# Binder changes against a Cro/Cl family transcriptional regulator, one candidate at a time

The target was a Cro/Cl family transcriptional regulator from Enterobacterales, possibly one domain of it. Regulators of this family typically bind DNA through a helix-turn-helix. The binder was a 92-residue minibinder. Structures and binding effects here all came from computation; nothing was measured.

Target sequence: MLKKTVINYFGGTVATAKVLNVSKSTVSLWEEVIPWKYALLIEKLTQKKLMLDVNLYQNKTIRTLKNNSI

Starting binder sequence: SKEAKKALKKYKNKFKEVFKKSPGTEESAKEHVQIAKDAYNYFKKNFPEKKRLIQKLEVMKNQLKQEEEDFKKTGKEPGFTEEDADLFDLLL

Here is the predicted structure of the unmutated complex.
Amino acid sequence: MLKKTVINYFGGTVATAKVLNVSKSTVSLWEEVIPWKYALLIEKLTQKKLMLDVNLYQNKTIRTLKNNSI
Amino acid sequence: SKEAKKALKKYKNKFKEVFKKSPGTEESAKEHVQIAKDAYNYFKKNFPEKKRLIQKLEVMKNQLKQEEEDFKKTGKEPGFTEEDADLFDLLL
Repeated sequence: MLKKTVINYFGGTVATAKVLNVSKSTVSLWEEVIPWKYALLIEKLTQKKLMLDVNLYQNKTIRTLKNNSI
Repeated sequence: SKEAKKALKKYKNKFKEVFKKSPGTEESAKEHVQIAKDAYNYFKKNFPEKKRLIQKLEVMKNQLKQEEEDFKKTGKEPGFTEEDADLFDLLL
């Protein structure tokens, strides 16, 4: 779930923080991909209008092995 | 179903008990990963029709495994709180 998608859906950083009942700084400090725990919460809150994309949360070690196996 | 909800509550309680016993340790991180794996395997076997639940459990187990690996390599503690057991309530 991309930070940009979430912020656009809720109408800004402050609005997003209010919906999630967290500080504005908590939302501001998110990287491009939001923490998986917030992605689960937002999927439930939005009734799947925003969905957690499994591919964004793949284990780095598993992805490395997959790329090297033929 | 009531059986699926009961099973999720059991895994939630296991997750909570690990946090109370040894928060922020490599051992607790390993135990959390194992609980998430056990839940994933249980629901995949016994409730294969609950596809979205199984996908969310897959994400949970993979993310917890990544946090365990990061802890081993860098000493960066997993960002778990007691409230993280409530994530099991978001799976339904």

The starting design was modelled with its third and fourth helices, plus the loop between them, against the target. On helix 3, binder Arg52 and Lys56 formed salt bridges with target Glu43, Val59 sat against Leu52, Val54 and Tyr57, and Met60, Gln63 and Leu64 lined target Trp36. Glu67 hydrogen-bonded to that same Trp36. In the loop, Gly79 and Phe80 met target Lys37. On helix 4, Asp84 paired with Lys37, Leu87 covered Trp36 and Lys37, and Leu90 rested on Leu40, Leu41 and Lys44.

Each candidate below was built on the working design, meaning the best one so far.

## K56Y and L87D

Lys56 contacted target Leu40 and formed a salt bridge with Glu43; Leu87 lay on Trp36 and Lys37. The double variant was predicted to lose a great deal of affinity, so the starting design remained the working design. The model gave no trustworthy placement, so new contacts can't be read. One likely factor is that K56Y removed the charge facing Glu43 while L87D put a charge where a greasy side chain had been, but the two effects can't be separated.

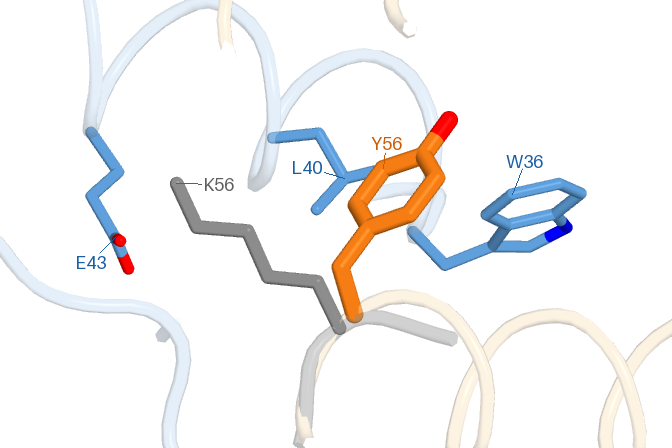
K56Y laid onto the earlier design's pose, with the old side chain in gray, the new one in orange and target Trp36, Leu40 and Glu43 in blue. Throughout, dashed lines are the polar contacts of just the one model drawn; the text follows the consensus of the predictions, so the two can differ.

## L92F

Leu92, near the binder's C-terminus, only grazed target Lys44. The computed consequence for complex formation was no real difference, and the change was not carried forward. Phe92 made the same marginal contact, which probably explains why the extra bulk counted for so little.

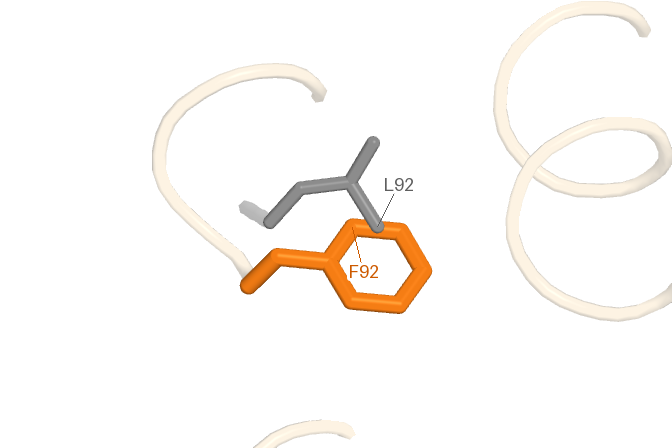
L92F in close-up, with no target residue near enough to be drawn.

## V59Y

Val59 filled a spot between target Leu52, Val54 and Tyr57. The variant's affinity was estimated to be far lower than that of the working design, which stayed unchanged. No dependable pose came out, so the new contacts are unknown. Tyrosine is much larger than valine, and a lack of room is the plausible reason.

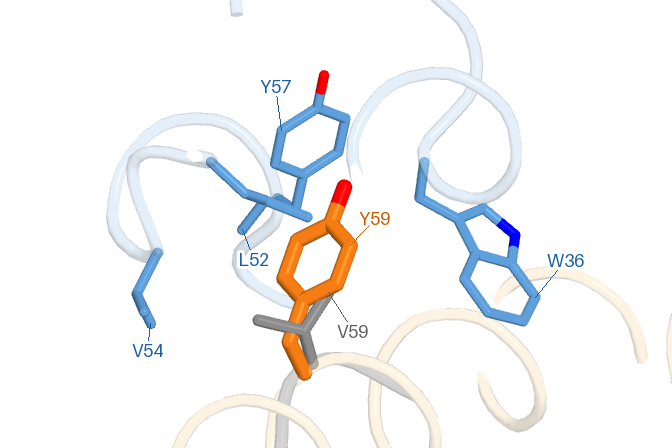
V59Y laid onto the earlier design's pose, beside target Trp36, Leu52, Val54 and Tyr57.

## M60W and L87E

Met60 sat against target Trp36, and Leu87 covered Trp36 and Lys37. This pair was predicted to lose affinity heavily, and the working design stood. Its placement was too uncertain to interpret. Swapping a greasy leucine for a charged glutamate beside Trp36 may have hurt, though M60W could share the blame.

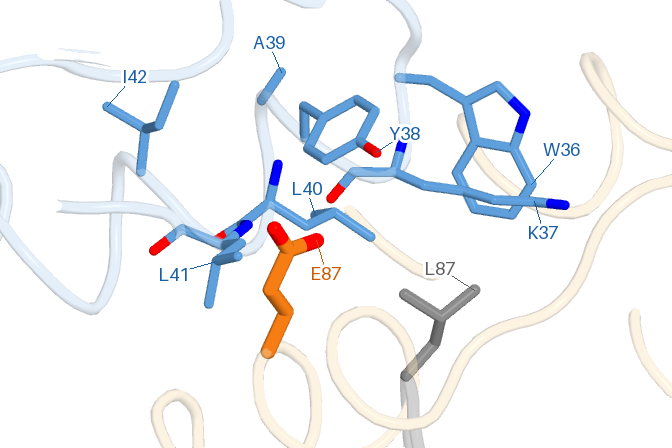
L87E laid onto the earlier design's pose, near target Trp36, Lys37, Tyr38, Ala39, Leu40, Leu41 and Ile42.

## Q55Y, K56Y and F80D

Gln55 touched target Val54, Lys56 met Leu40 and Glu43, and Phe80 lay on Lys37. For complex formation, the modelled consequence of all three together was a large loss, so none was kept. Again there was no reliable pose. Losing the Lys56 charge opposite Glu43 is a reasonable suspect, but nothing here isolates it.

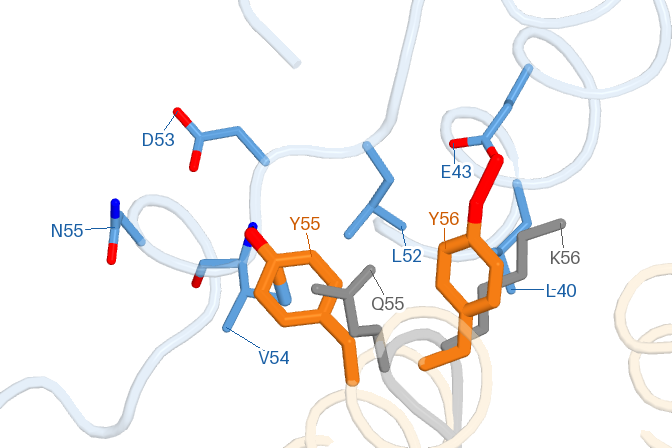
Q55Y and K56Y in close-up, with target Leu40, Glu43, Leu52, Asp53, Val54 and Asn55.

## L64M and L90Y

Leu64 rested on target Trp36, and Leu90 on Leu40, Leu41 and Lys44. The double variant's estimated affinity was higher than the working design's, and it became the new working design. Met64 and Tyr90 touched the same target residues as their predecessors. Tyrosine's larger aromatic surface may have covered the Leu40–Leu41 patch better, but the gain belongs to the pair.

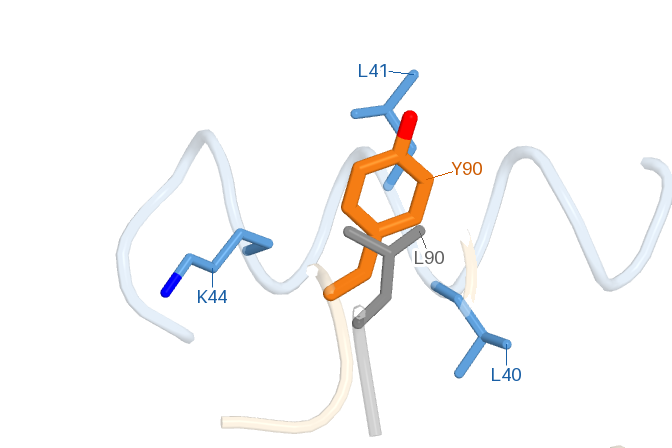
L90Y in close-up, with target Leu40, Leu41 and Lys44.

## R52Q, M64I and D84E

Arg52 held target Glu43 by a salt bridge, lay on Met51 and hydrogen-bonded to the backbone of Leu52. Met64 touched Trp36, and Asp84 paired with Lys37. This candidate was predicted to lose much of its affinity, and the working design was retained. Ile64 and Glu84 kept their predecessors' contacts, whereas Gln52 held none and the binder shifted in the model. The missing Arg52 charge is the most visible deficit, though the trio was tested as a unit.

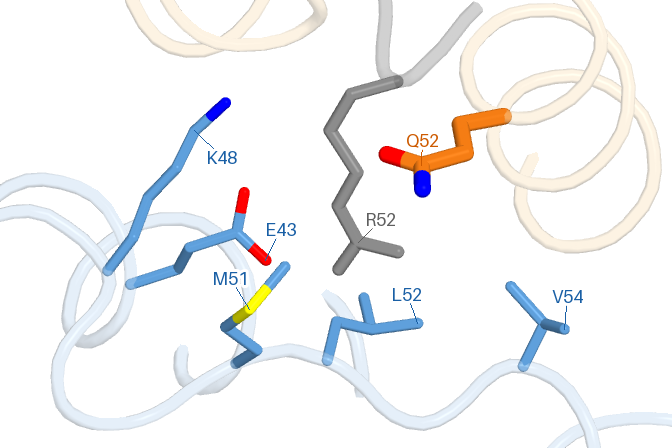
R52Q in close-up, with target Glu43, Lys48, Met51, Leu52 and Val54.

## E67P and L87V

Glu67 hydrogen-bonded to target Trp36, and Leu87 covered Trp36 and Lys37. The pair was expected to leave affinity about where it was, so the working design did not change. Pro67 made no lasting contact, while Val87 still covered both residues, perhaps because it is also aliphatic. The pose moved, and the contacts don't explain why a proline within a helix cost so little.

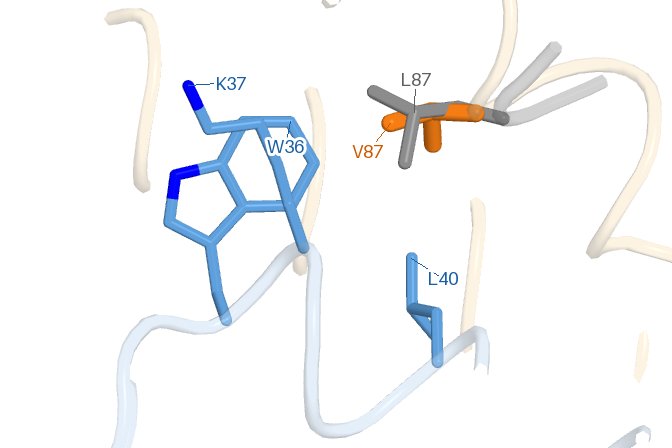
L87V in close-up, with target Trp36, Lys37 and Leu40.

## R52L, Q63M and L87Y

Arg52 made its salt bridge and other contacts around target Glu43, Met51 and Leu52. Gln63 lay on Trp36 and hydrogen-bonded to the backbone of Tyr57, and Leu87 covered Trp36 and Lys37. The computed effect on the complex was a large loss, and all three changes were dropped. The pose was not reliable. Neither leucine nor methionine can replace the polar bonds of Arg52 and Gln63, which probably mattered.

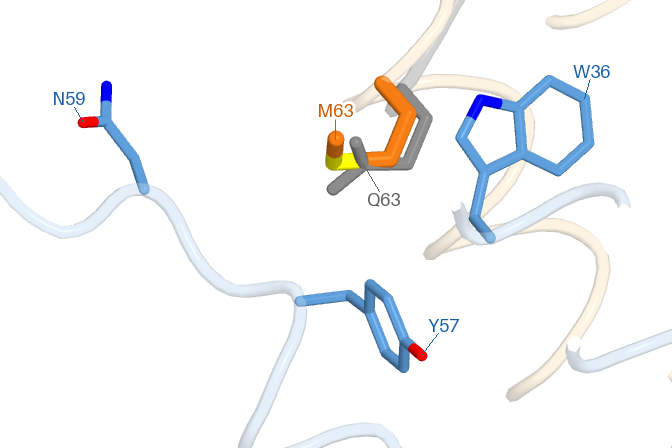
Q63M in close-up, with target Trp36, Tyr57 and Asn59.

## G79V

Gly79 gave a backbone hydrogen bond to target Lys37. This single change was estimated to raise affinity above that of the working design, and it was carried forward. Val79 only brushed Lys37, but binder Glu67 now lay on Trp36 and formed a salt bridge with Lys37. That new charge pair may have more than repaid the lost hydrogen bond.

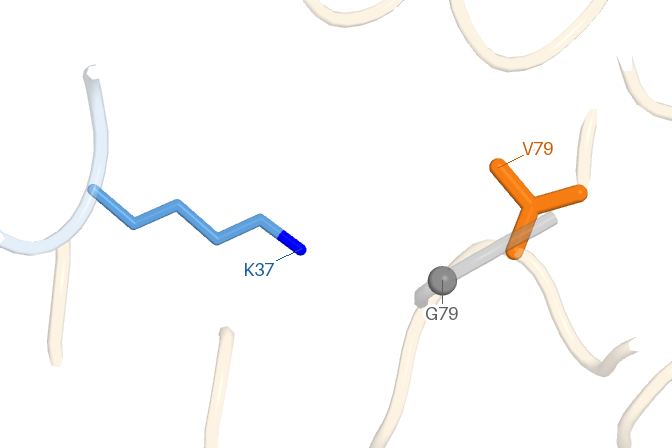
G79V in close-up, with target Lys37.

## R52N and Q63V

Arg52 bridged to target Glu43 and bonded to the Leu52 backbone; Gln63 lay on Trp36 and bonded to the Tyr57 backbone. The pair was predicted to lose affinity badly, so the working design held. Asn52 made only glancing contacts, Val63 kept Trp36 alone, and Glu67 lost its hold on Trp36 and Lys37 as the pose shifted. Lost polar bonds look like the common thread.

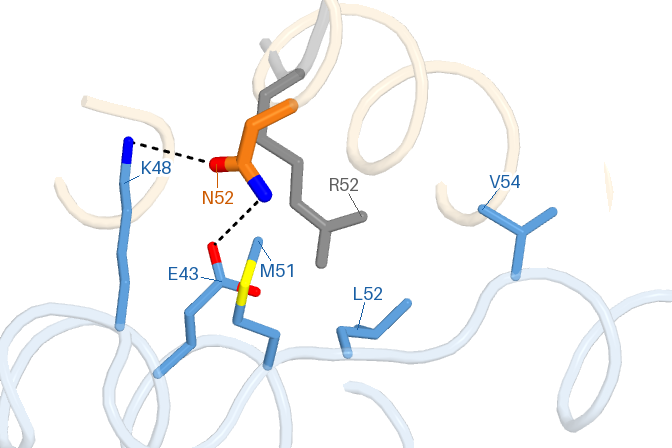
R52N in close-up, with target Glu43, Lys48, Met51, Leu52 and Val54.

## E27T

Glu27, on helix 2, had no steady contact with the target. The variant was predicted to match the working design's affinity, and the change was not adopted. Thr27 touched nothing on the target either, which fits the flat result.

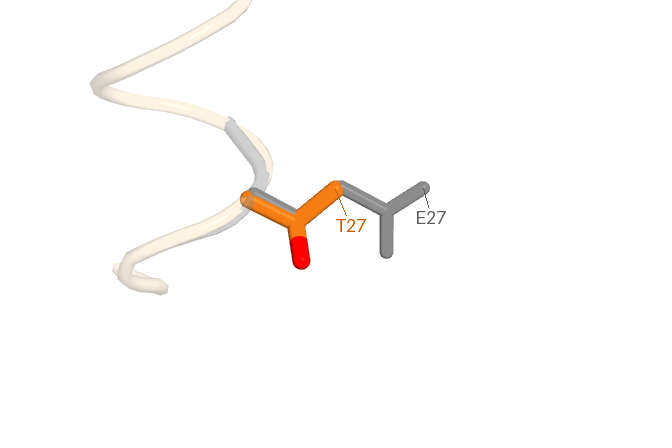
E27T in close-up, with no target residue near enough to be drawn.

## R52Y, E67M and Y90E

Arg52 bridged to target Glu43, Glu67 bridged to Lys37 and bonded to Trp36, and Tyr90 lay on Leu40, Leu41 and Lys44. The modelled consequence for the complex was a loss, and the working design remained. Tyr52 still hydrogen-bonded to Glu43 and the Leu52 backbone, Met67 lay on Trp36 and Lys37, and Glu90 kept its neighbours. Two salt bridges were gone, however, which may account for the drop.

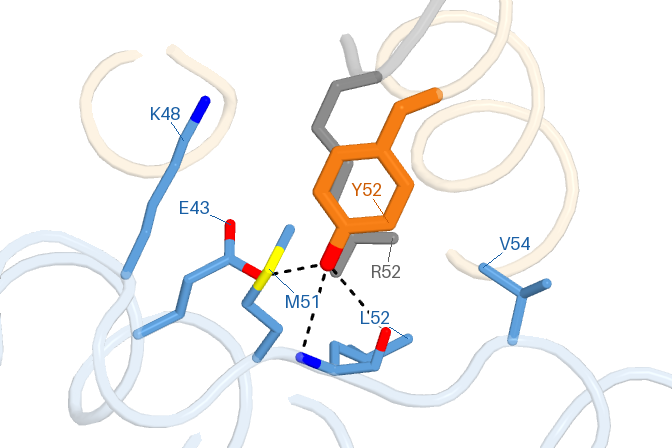
R52Y in close-up, with target Glu43, Lys48, Met51, Leu52 and Val54.

## E67W, F80D and L87V

Glu67 held target Trp36 and Lys37, Phe80 barely met Lys37, and Leu87 covered Trp36 and Lys37. Affinity was estimated to be lower than the working design's, so nothing was kept. Trp67 found no steady contact, while Val87 also reached Leu40. Binder Glu83 gained a salt bridge with Lys37, but the pose shifted; losing Glu67's contacts is the likeliest weakness.

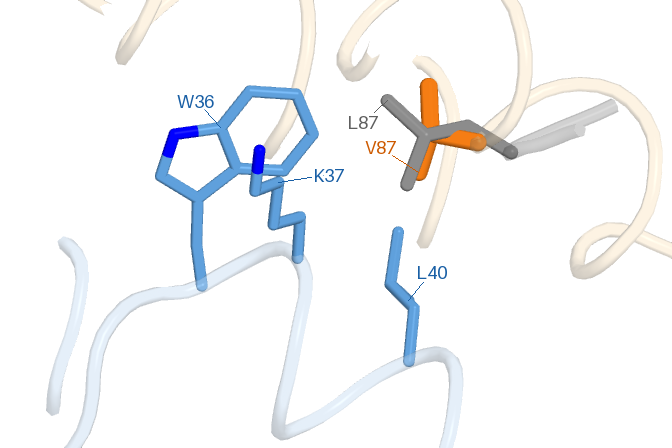
L87V in close-up, in the candidate with E67W and F80D, with target Trp36, Lys37 and Leu40.

## M64Q and Q66E

Met64 lay on target Trp36, and Gln66 only skimmed Asn59 and Lys60. This double variant was predicted to bind less well, and the working design was unchanged. Gln64 stayed on Trp36, and Glu66 skimmed Asn59 alone. A polar side chain may suit the aromatic surface less than methionine, but Q66E can't be ruled out as a contributor.

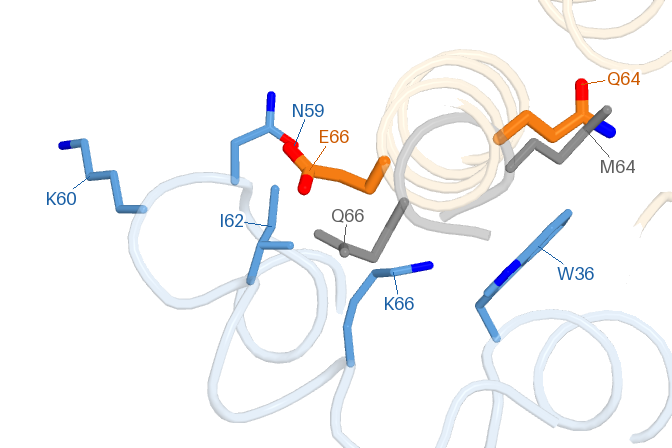
M64Q and Q66E in close-up, with target Trp36, Asn59, Lys60, Ile62 and Lys66.

## R52Q

Here Arg52, with its Glu43 salt bridge, Met51 contact and bond to the Leu52 backbone, was changed alone. The predicted consequence was a loss, and arginine stayed. Gln52 merely grazed target Lys48 and Met51, and binder Lys56 ended up near the like-charged Lys48. Neutral glutamine cannot form the salt bridge, which probably explains much of the result.

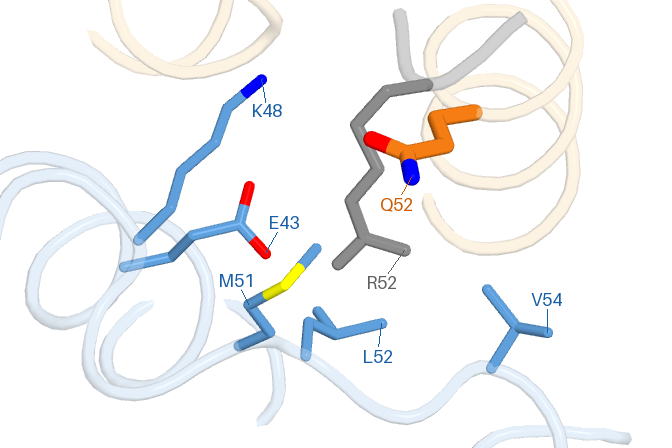
R52Q as a single change, with target Glu43, Lys48, Met51, Leu52 and Val54.

## Q63V

Gln63 lay on target Trp36 and hydrogen-bonded to the backbone of Tyr57. On its own, this change was estimated to lower affinity, so glutamine was kept. Val63 still covered Trp36 but could not make the side-chain hydrogen bond, and Glu67's salt bridge with Lys37 vanished too. Those polar losses are the probable cause.

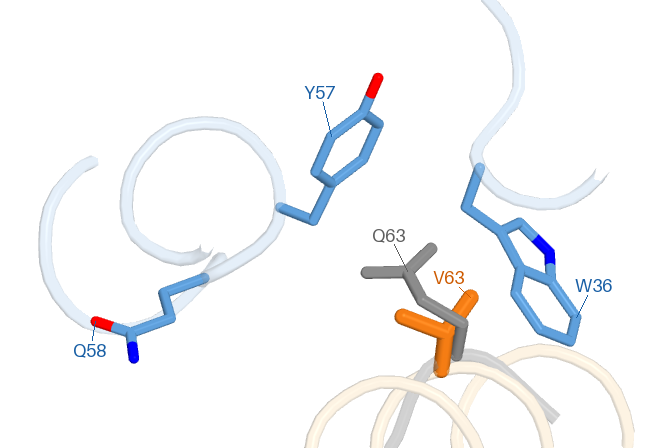
Q63V in close-up, with target Trp36, Tyr57 and Gln58.

## G24Y, F71A and E77L

None of Gly24, Phe71 or Glu77 had a steady contact with the target. The triple variant was predicted to gain affinity, and it became the working design. The new residues did not touch the target either, so the contacts don't explain the gain. An effect on the binder's own fold is possible, but that is a guess.

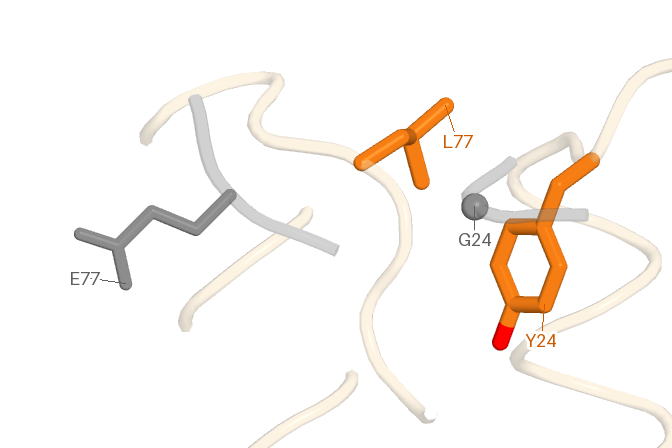
G24Y and E77L in close-up, with no target residue near enough to be drawn.

## Q55Y

Gln55 barely reached target Val54. The variant was predicted to have lower affinity than the working design, which therefore stood. Tyr55 did lie on Val54, so the added contact did not pay off, and the contacts don't say why.

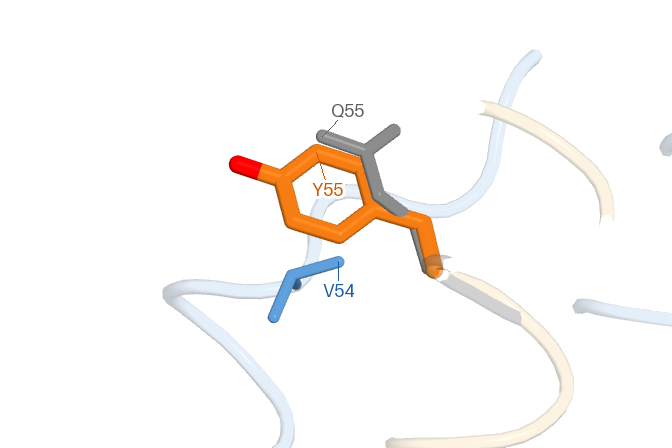
Q55Y in close-up, with target Val54.

## The final design

The best design overall was the one carrying L64M, L90Y, G79V, G24Y, F71A and E77L. It was predicted to bind far better than the start, with a confidently modelled interface.

Final binder sequence: SKEAKKALKKYKNKFKEVFKKSPYTEESAKEHVQIAKDAYNYFKKNFPEKKRLIQKLEVMKNQMKQEEEDAKKTGKLPVFTEEDADLFDYLL

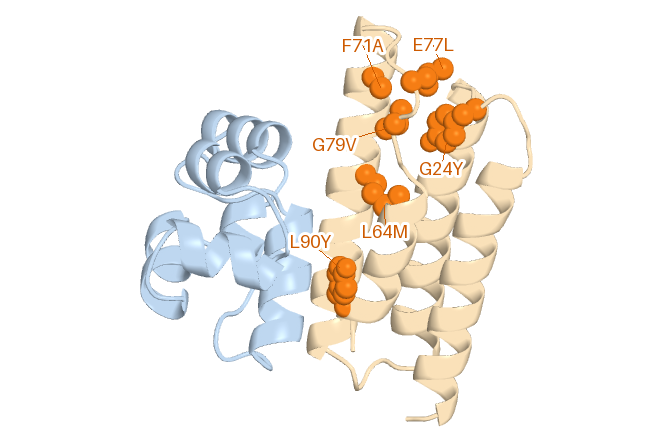
The whole final complex, with the target in pale blue, the binder in pale orange and the side chains that differ from the start as orange spheres.

## What this target wants from a binder

The predictions favor a greasy surface over target Trp36, Leu40 and Leu41, framed by charges that match Glu43 and Lys37. At position 52, keep arginine: glutamine lost ground even alone, and every other replacement sat in a losing combination. At 63, keep glutamine for its bond to the Tyr57 backbone, since valine alone was worse. At 59, keep a small aliphatic side chain; tyrosine alone was predicted to be very costly.

Other lessons carry more doubt. Lysine at 56 suits Glu43, but its tyrosine replacement was only tried in company. At 87, aliphatic side chains look safest: valine held its contacts in one neutral and one losing combination, while aspartate, glutamate and tyrosine appeared only in heavy losses. Methionine at 64 and tyrosine at 90 rose together, so their shares are unknown. Asp84 pairs well with Lys37, and glutamate kept that contact in a combination that failed.

Valine at 79 was favored on its own, alongside a new Glu67 salt bridge to Lys37. Glutamate at 67 therefore looks worth keeping, although proline there cost nothing before that bridge existed. Avoid tyrosine at 55, where more contact did not mean better predicted binding. Finally, don't ignore residues away from the interface: E27T did nothing, yet three distant changes together brought a predicted gain.